# A nanobody against a Txe/YoeB family toxin

The target was a Txe/YoeB family addiction module toxin from Actinomycetota, or possibly one domain of it. The site was a largely hydrophobic surface formed by helices and a neighbouring strand.

Target sequence: MPALTSIFFTHQAIADLEYWGKHNPDRLVKIGQLIDDAMKNPRKGIGLPKPLKYSLEGLWSRRITLEHRLVYSFDKTTLNIIQARHHYEDL

Starting nanobody: QVQLVESGGGLVRTGGSLRLSCAASGSRVRIFRAKWYRQAPGLQREWIATIRLSGETTYASSVEGRFTGSRENEETVYLYLNNLEPEDTAVYYCEVRGLFSKDTYWGQGTQVTVSS

A model of the two together, with the target as the first chain:
């Protein structure tokens, strides 16, 4: 699969990134690594990527920590970051 | 290696306007937060604006109402300088914290000169 070329952040994703930048910059660095890897291949790589099911079908997750997930979707060119804090059960 | 570049400086008359920009050269850097500073000859570097990831911007009182910071996109920020006065003459610098890095980066600056 060719690498994605664009990234979009939802309002929630922006808030989550600002939270991490303020409270734990190491997690922001980890999120960046996950995003870079997902841009190369959104279905495989670091952070245990998996497709979500049921009401969240079409979304994917990667693990930031035990408690926190990077939730995203993608098309042929764009990675869409939906959230970067908490578990997706709260969606 | 990340190289930030400020541009848009120049010579302008009192009351004039300029738009400064800041972005990485040679590689793409998504900006978590940018700060604008200026340094006049013989003076200490002065903070003038902070532009956050959300686009929220805060200003030093010395430039409030005259300068506007904004994000063009994830990788480029602007500083609009309006109603310029001779005391605004300085080298203007941006400092950027990358979205995916704990490091901060500085540009080499762009000269703004305001003549009477």
């Amino acid at each position: 699969m060719p690498a994605l070329t664009s990234i979009f952040f939802t309002h929630q994703a922006i808030a989550d990134l600002e939270y991490w930048g303020k409270h734990n910059p190491d997690r922001l660095v980890k999120i960046g690594q996950l995003i870079d890897d997902a841009m190369k291949n959104p279905r495989k790589g670091i952070g245990l990527p998996k497709p979500l099911k049921y009401s969240l079908e079409g979304l994917w997750s990667r693990r930031i920590t035990l408690e926190h997930r990077l939730v995203y979707s993608f098309d042929k060119t764009t990675l869409n970051i939906i959230q970067a804090r908490h578990h997706y059960e709260d969606l | 290696q990340v190289q930030l570049v400020e541009s848009g400086g120049g010579l302008v008359r009192t009351g004039g306007s300029l738009r400064l920009s800041c972005a990485a050269s040679g590689s793409r850097v998504r900006i978590f937060r940018a700060k604008w500073y200026r340094q006049a000859p013989g003076l200490q570097r002065e903070w003038i604006a902070t532009i956050r990831l959300s686009g929220e911007t805060t200003y030093a009182s010395s430039v409030e109402g005259r300068f506007t910071g904004s994000r063009e996109n994830e990788e480029t920020v602007y500083l609009y300088l309006n109603n310029l006065e001779p005391e605004d003459t300085a080298v203007y610098y941006c400092e950027v914290r990358g979205l995916f890095s704990k490091d901060t980066y500085w540009g080499q600056g762009t000269q703004v000169t305001v003549s009477s």

Numbering runs sequentially along each chain, without an antibody scheme. All structures and binding changes came from computational prediction, and none was measured at the bench. Each round mutated the best design so far, called the template.

## Round 1: T57V + R97T + K102M

This combination was expected to reduce affinity. In the template's CDR3, R97 hydrogen-bonded to the backbone of target G21 and lay against P25, while K102 contacted target P25 and V29 and formed a salt bridge with D26. T57, in CDR2, had no stable contact. The variant could not be placed reliably, and no single mutation could be blamed.

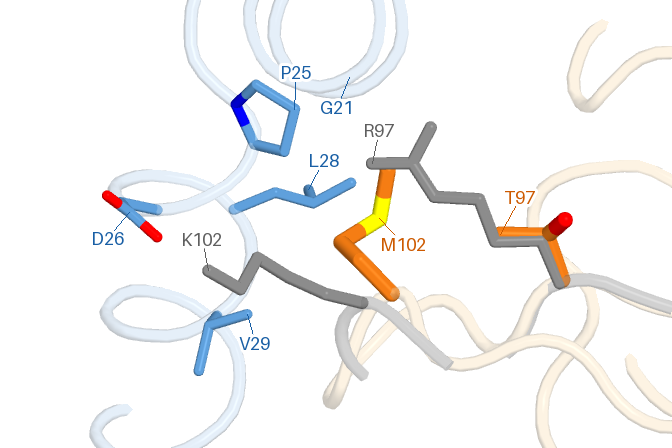
K102M and R97T overlaid on the template's pose near target G21, P25 and D26, with old side chains gray, new ones orange and target residues blue. Only one of the repeated predictions is pictured each time, with dashes for its possible hydrogen bonds; the description keeps to bonds found in a majority of the models.

## Round 2: L53G

Predicted affinity fell with L53G. This CDR2 leucine had nestled against target I14, L17 and E18, its backbone hydrogen-bonding to E18. Glycine left the binding mode uncertain, plausibly because it removed that packing and loosened the loop.

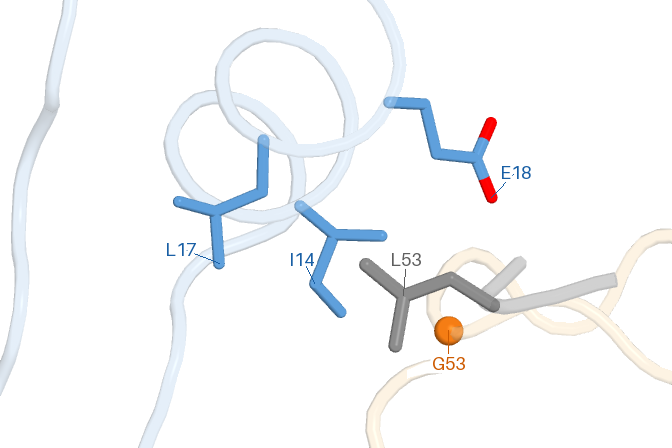
L53G beside target I14, L17 and E18.

## Round 3: L53W

Tryptophan at the same position was also expected to reduce affinity. No dependable complex emerged. Although hydrophobic, the indole may have been too bulky for leucine's place against target I14 and L17.

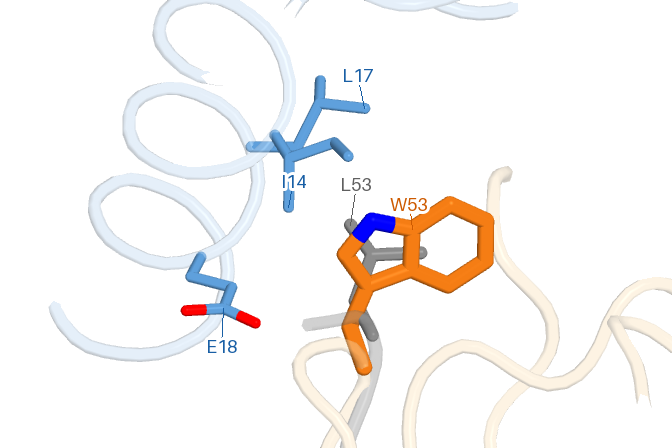
L53W with target I14, L17 and E18.

## Round 4: R30I

R30I, in CDR1, left predicted affinity about unchanged and was not kept. Arginine had rested against target I7, whereas isoleucine met F9 on the same strand. Nanobody R28 gained a hydrogen bond to the target T5 backbone and L99 gained packing against target L28, but R97 lost its bond to target G21. These shifts may have cancelled out.

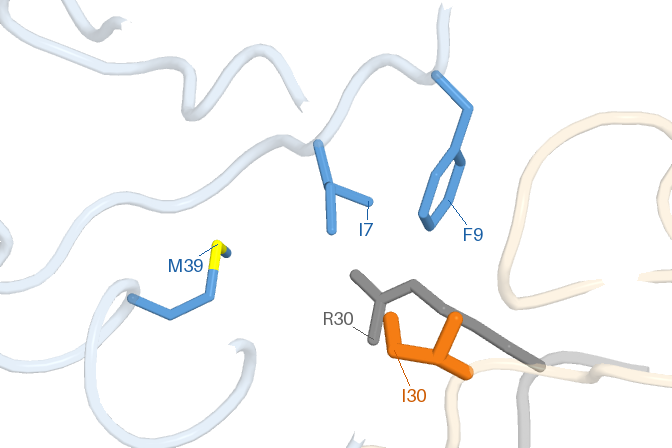
R30I near target I7, F9 and M39.

## Round 5: L53R + L99I + F100I

Together, these mutations were expected to reduce affinity. Nanobody F100 had covered target G32 and I35, while L99 only grazed F9 and L28. The new geometry was unresolved. Putting a charge at position 53, beside hydrophobic target I14 and L17, could have hurt, as could reshaping CDR3.

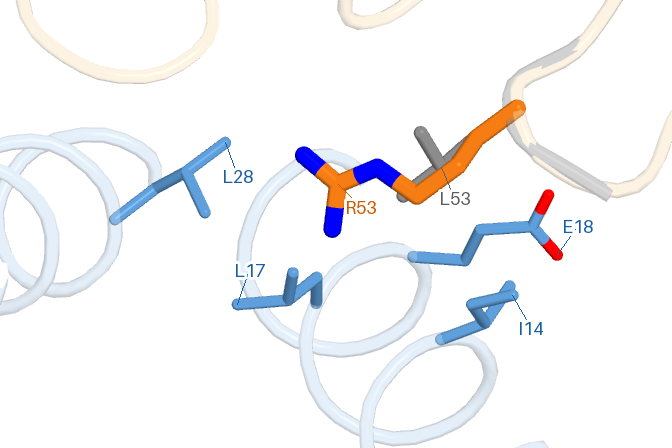
L53R overlaid on the template's pose, with target I14, L17, E18 and L28.

## Round 6: L53I

L53I was predicted to weaken binding. Isoleucine matches leucine in size but branches closer to the backbone, and the variant had no convincing placement. This suggested that shape mattered against target I14 and L17, beyond hydrophobicity alone.

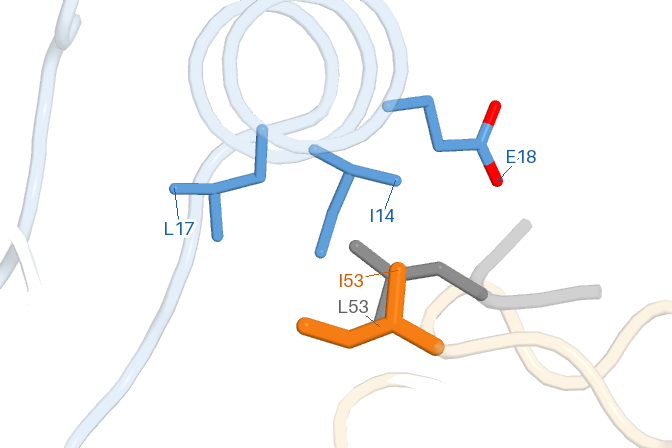
L53I beside target I14, L17 and E18.

## Round 7: R30K + L53I + S101W

Lower affinity was expected from this trio. In the template, R30 contacted target I7 and S101 brushed V29, but their replacements' contacts could not be assigned. L53I had been unfavorable alone and might have been enough to explain the result.

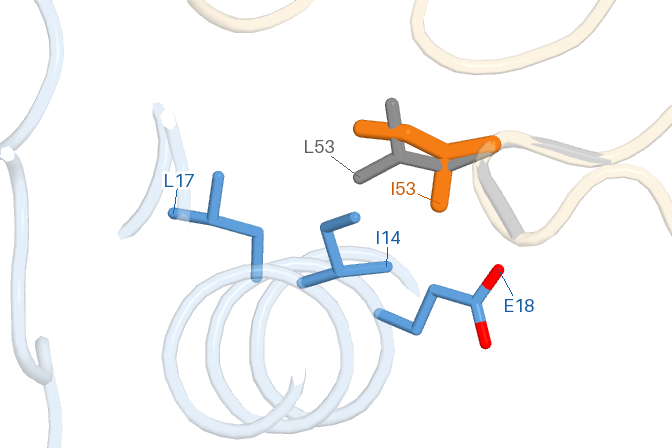
L53I superimposed on the template's pose near target I14, L17 and E18.

## Round 8: R28G + R97V + S101T

These changes were expected to reduce affinity. Of the original residues, only R97 had substantial contacts, with target G21 and P25. Valine cannot supply a side-chain hydrogen bond, but with three mutations and an uncertain complex, the cause stayed open.

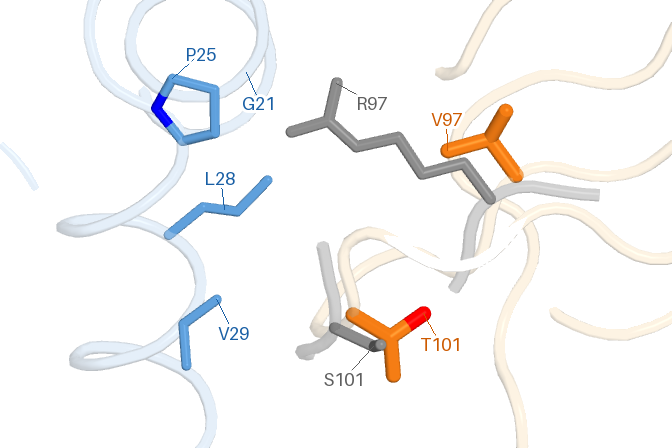
R97V and S101T with target G21, P25, L28 and V29.

## Round 9: L99Q

Computed affinity dropped with L99Q. The leucine had only skimmed target F9 and L28, yet glutamine left the nanobody without a reliable orientation. A polar amide was probably a poor match for those nonpolar neighbours.

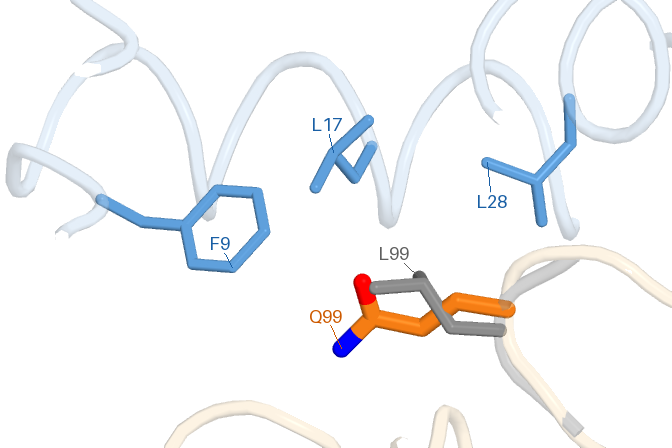
L99Q overlaid on the template's pose beside target F9, L17 and L28.

## Round 10: R30N

R30N was expected to reduce affinity. Arginine's long aliphatic stem could lie against target I7, and isoleucine had been tolerated here. Short, polar asparagine perhaps offered too little nonpolar surface, though the modelled complex was too uncertain to confirm this.

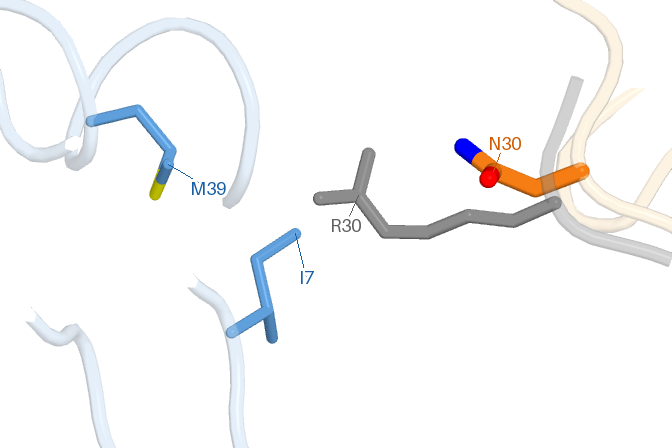
R30N near target I7 and M39.

## Round 11: R97L

Leucine at position 97 lowered predicted affinity. Its side chain could not reproduce arginine's hydrogen bond to target G21, and no trustworthy arrangement emerged to show whether it still reached P25.

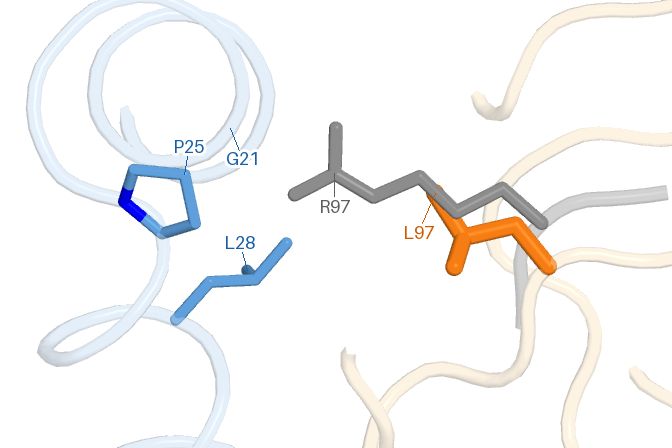
R97L with target G21, P25 and L28.

## Round 12: S54I

This CDR2 mutation was expected to reduce affinity. Serine had hydrogen-bonded to target E18 through both backbone and side chain. Swapping its hydroxyl for a bulky hydrocarbon probably deprived the carboxylate of a partner, although the variant's own contacts were unclear.

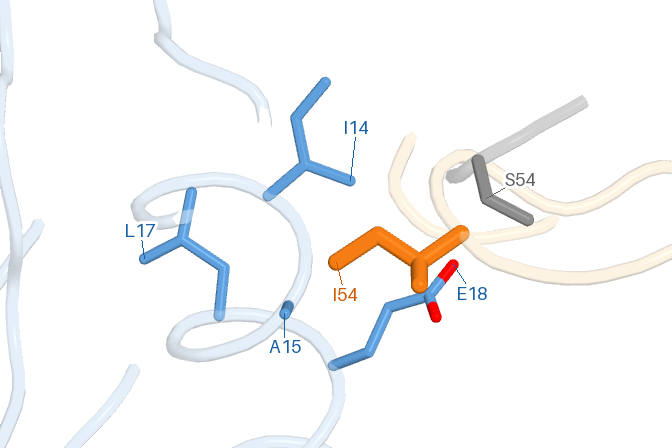
S54I laid onto the template's pose near target I14, A15, L17 and E18.

## Round 13: R97M

Weaker binding was predicted for R97M. Methionine retains much of arginine's length and flexibility, yet gave no well-defined complex. On this template, hydrophobic bulk apparently could not replace arginine's interactions with target G21 and P25.

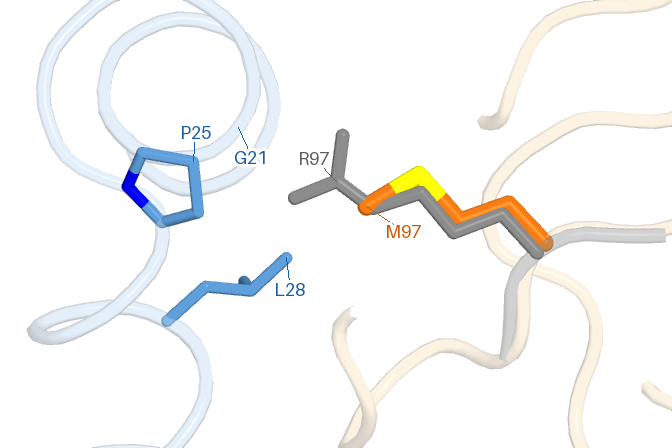
R97M beside target G21, P25 and L28.

## Round 14: R52A + R97T + K102M

This set was expected to enhance affinity and became the template. M102 kept lysine's contact with target P25 and added L28, giving up V29 and the D26 salt bridge. T97 made no persistent contact, and nanobody position 52 only brushed target E18 before and after.

Round 1 had included the same CDR3 mutations with T57V instead of R52A, so either R52A helped or T57V had hurt, or both. Removing a bulky cation beside L53 might have let CDR2 settle, but R52A was never tested alone.

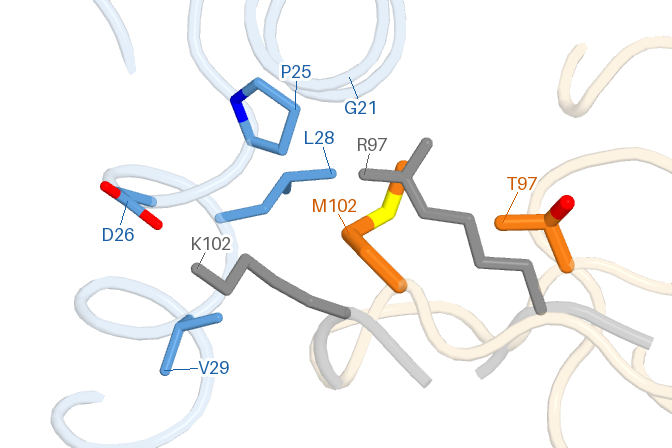
K102M and R97T with target G21, P25, D26, L28 and V29.

## Round 15: R33E

R33E, in CDR1, was expected to enhance affinity and was carried forward. Neither residue consistently touched the target, so contacts did not explain the gain. The charge reversal may have altered the nanobody's electrostatics or loop conformation.

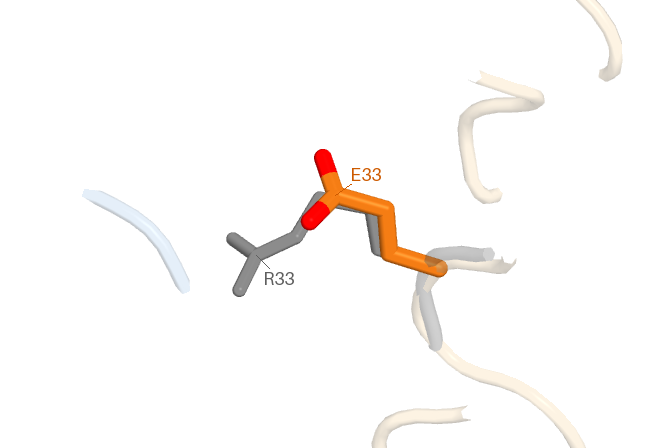
R33E, with no target residue close enough to draw.

## Round 16: L53A

A large loss of affinity was predicted for L53A. Even on the improved template, the mutation left the binding mode undefined. A methyl group presumably could not fill leucine's space against target I14, L17 and E18.

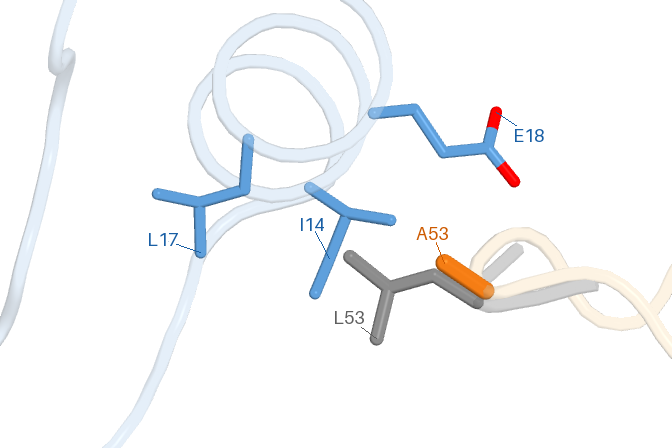
L53A overlaid on the template's pose with target I14, L17 and E18.

## Round 17: A52S + L53F + S101R

These mutations were expected to reduce affinity sharply. F53 still met target I14 and L17 but lost leucine's packing and backbone hydrogen bond with E18, although S52 gained a bond to that glutamate. R101, like serine, only grazed target V29, and nanobody F100 lost the contact it had by then with target F9. The ring at 53 may have shifted the interface, but its effect was not isolated.

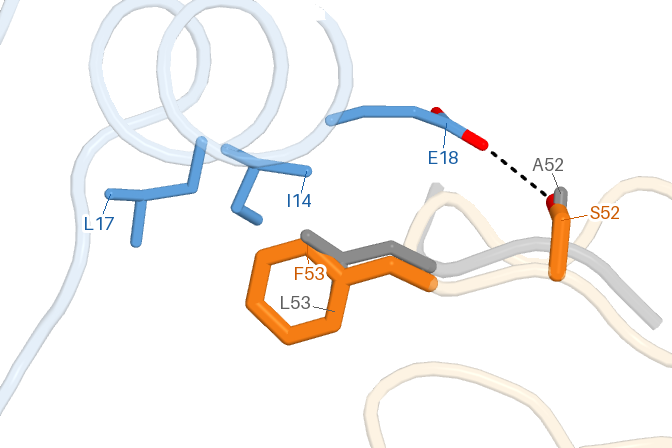
L53F and A52S beside target I14, L17 and E18.

## Round 18: G98I

G98I was expected to enhance affinity and was retained. Neither glycine nor isoleucine engaged the target steadily, but nanobody R30 gained contact with target F9 while M102 lost P25. The benefit was probably indirect, perhaps from a stiffer CDR3.

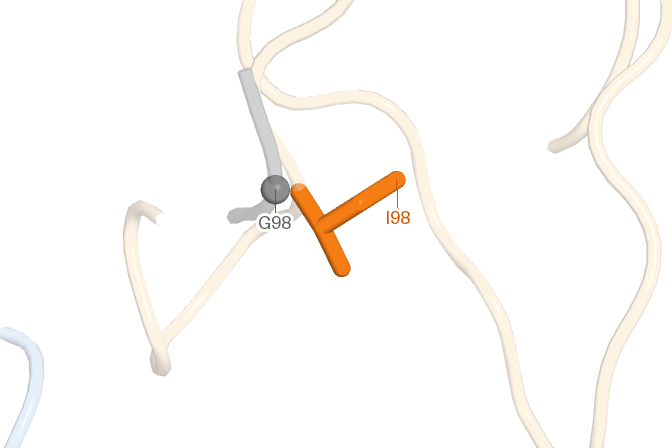
G98I, with no target residue near enough to show.

## The final design and what the target favored

The best design carried R33E + R52A + R97T + G98I + K102M. Its interface was confidently modelled, and its predicted binding was far better than at the start.

Final nanobody: QVQLVESGGGLVRTGGSLRLSCAASGSRVRIFEAKWYRQAPGLQREWIATIALSGETTYASSVEGRFTGSRENEETVYLYLNNLEPEDTAVYYCEVTILFSMDTYWGQGTQVTVSS

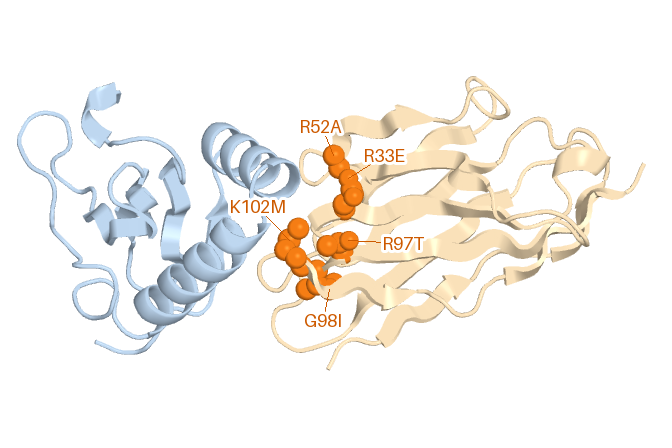
The final complex, with the target pale blue, the nanobody pale orange and side chains that differ from the start as orange spheres.

The predictions favored hydrophobic coverage of the helices with a polar anchor at target E18. In CDR2, that meant leucine at 53 against target I14 and L17, and serine at 54, both hydrogen-bonding to E18. In CDR1, F32, never mutated, lay against target E18, G21 and L28, while position 30 suited a side chain with enough nonpolar surface for the strand, either arginine or isoleucine. In CDR3, aromatic F100 covered target F9, I31, G32 and I35, and nonpolar L99 and M102 converged on target L28.

The predictions argued against smaller, bulkier or differently branched residues at nanobody position 53, isoleucine at 54, and polar amides at 30 or 99. Replacing R97 alone was unfavorable with both residues tried, yet its hydrogen bond and the K102 salt bridge were dispensable in the combination containing A52. Glutamate at 33 and isoleucine at 98 were also favored, although neither made a steady contact with the toxin.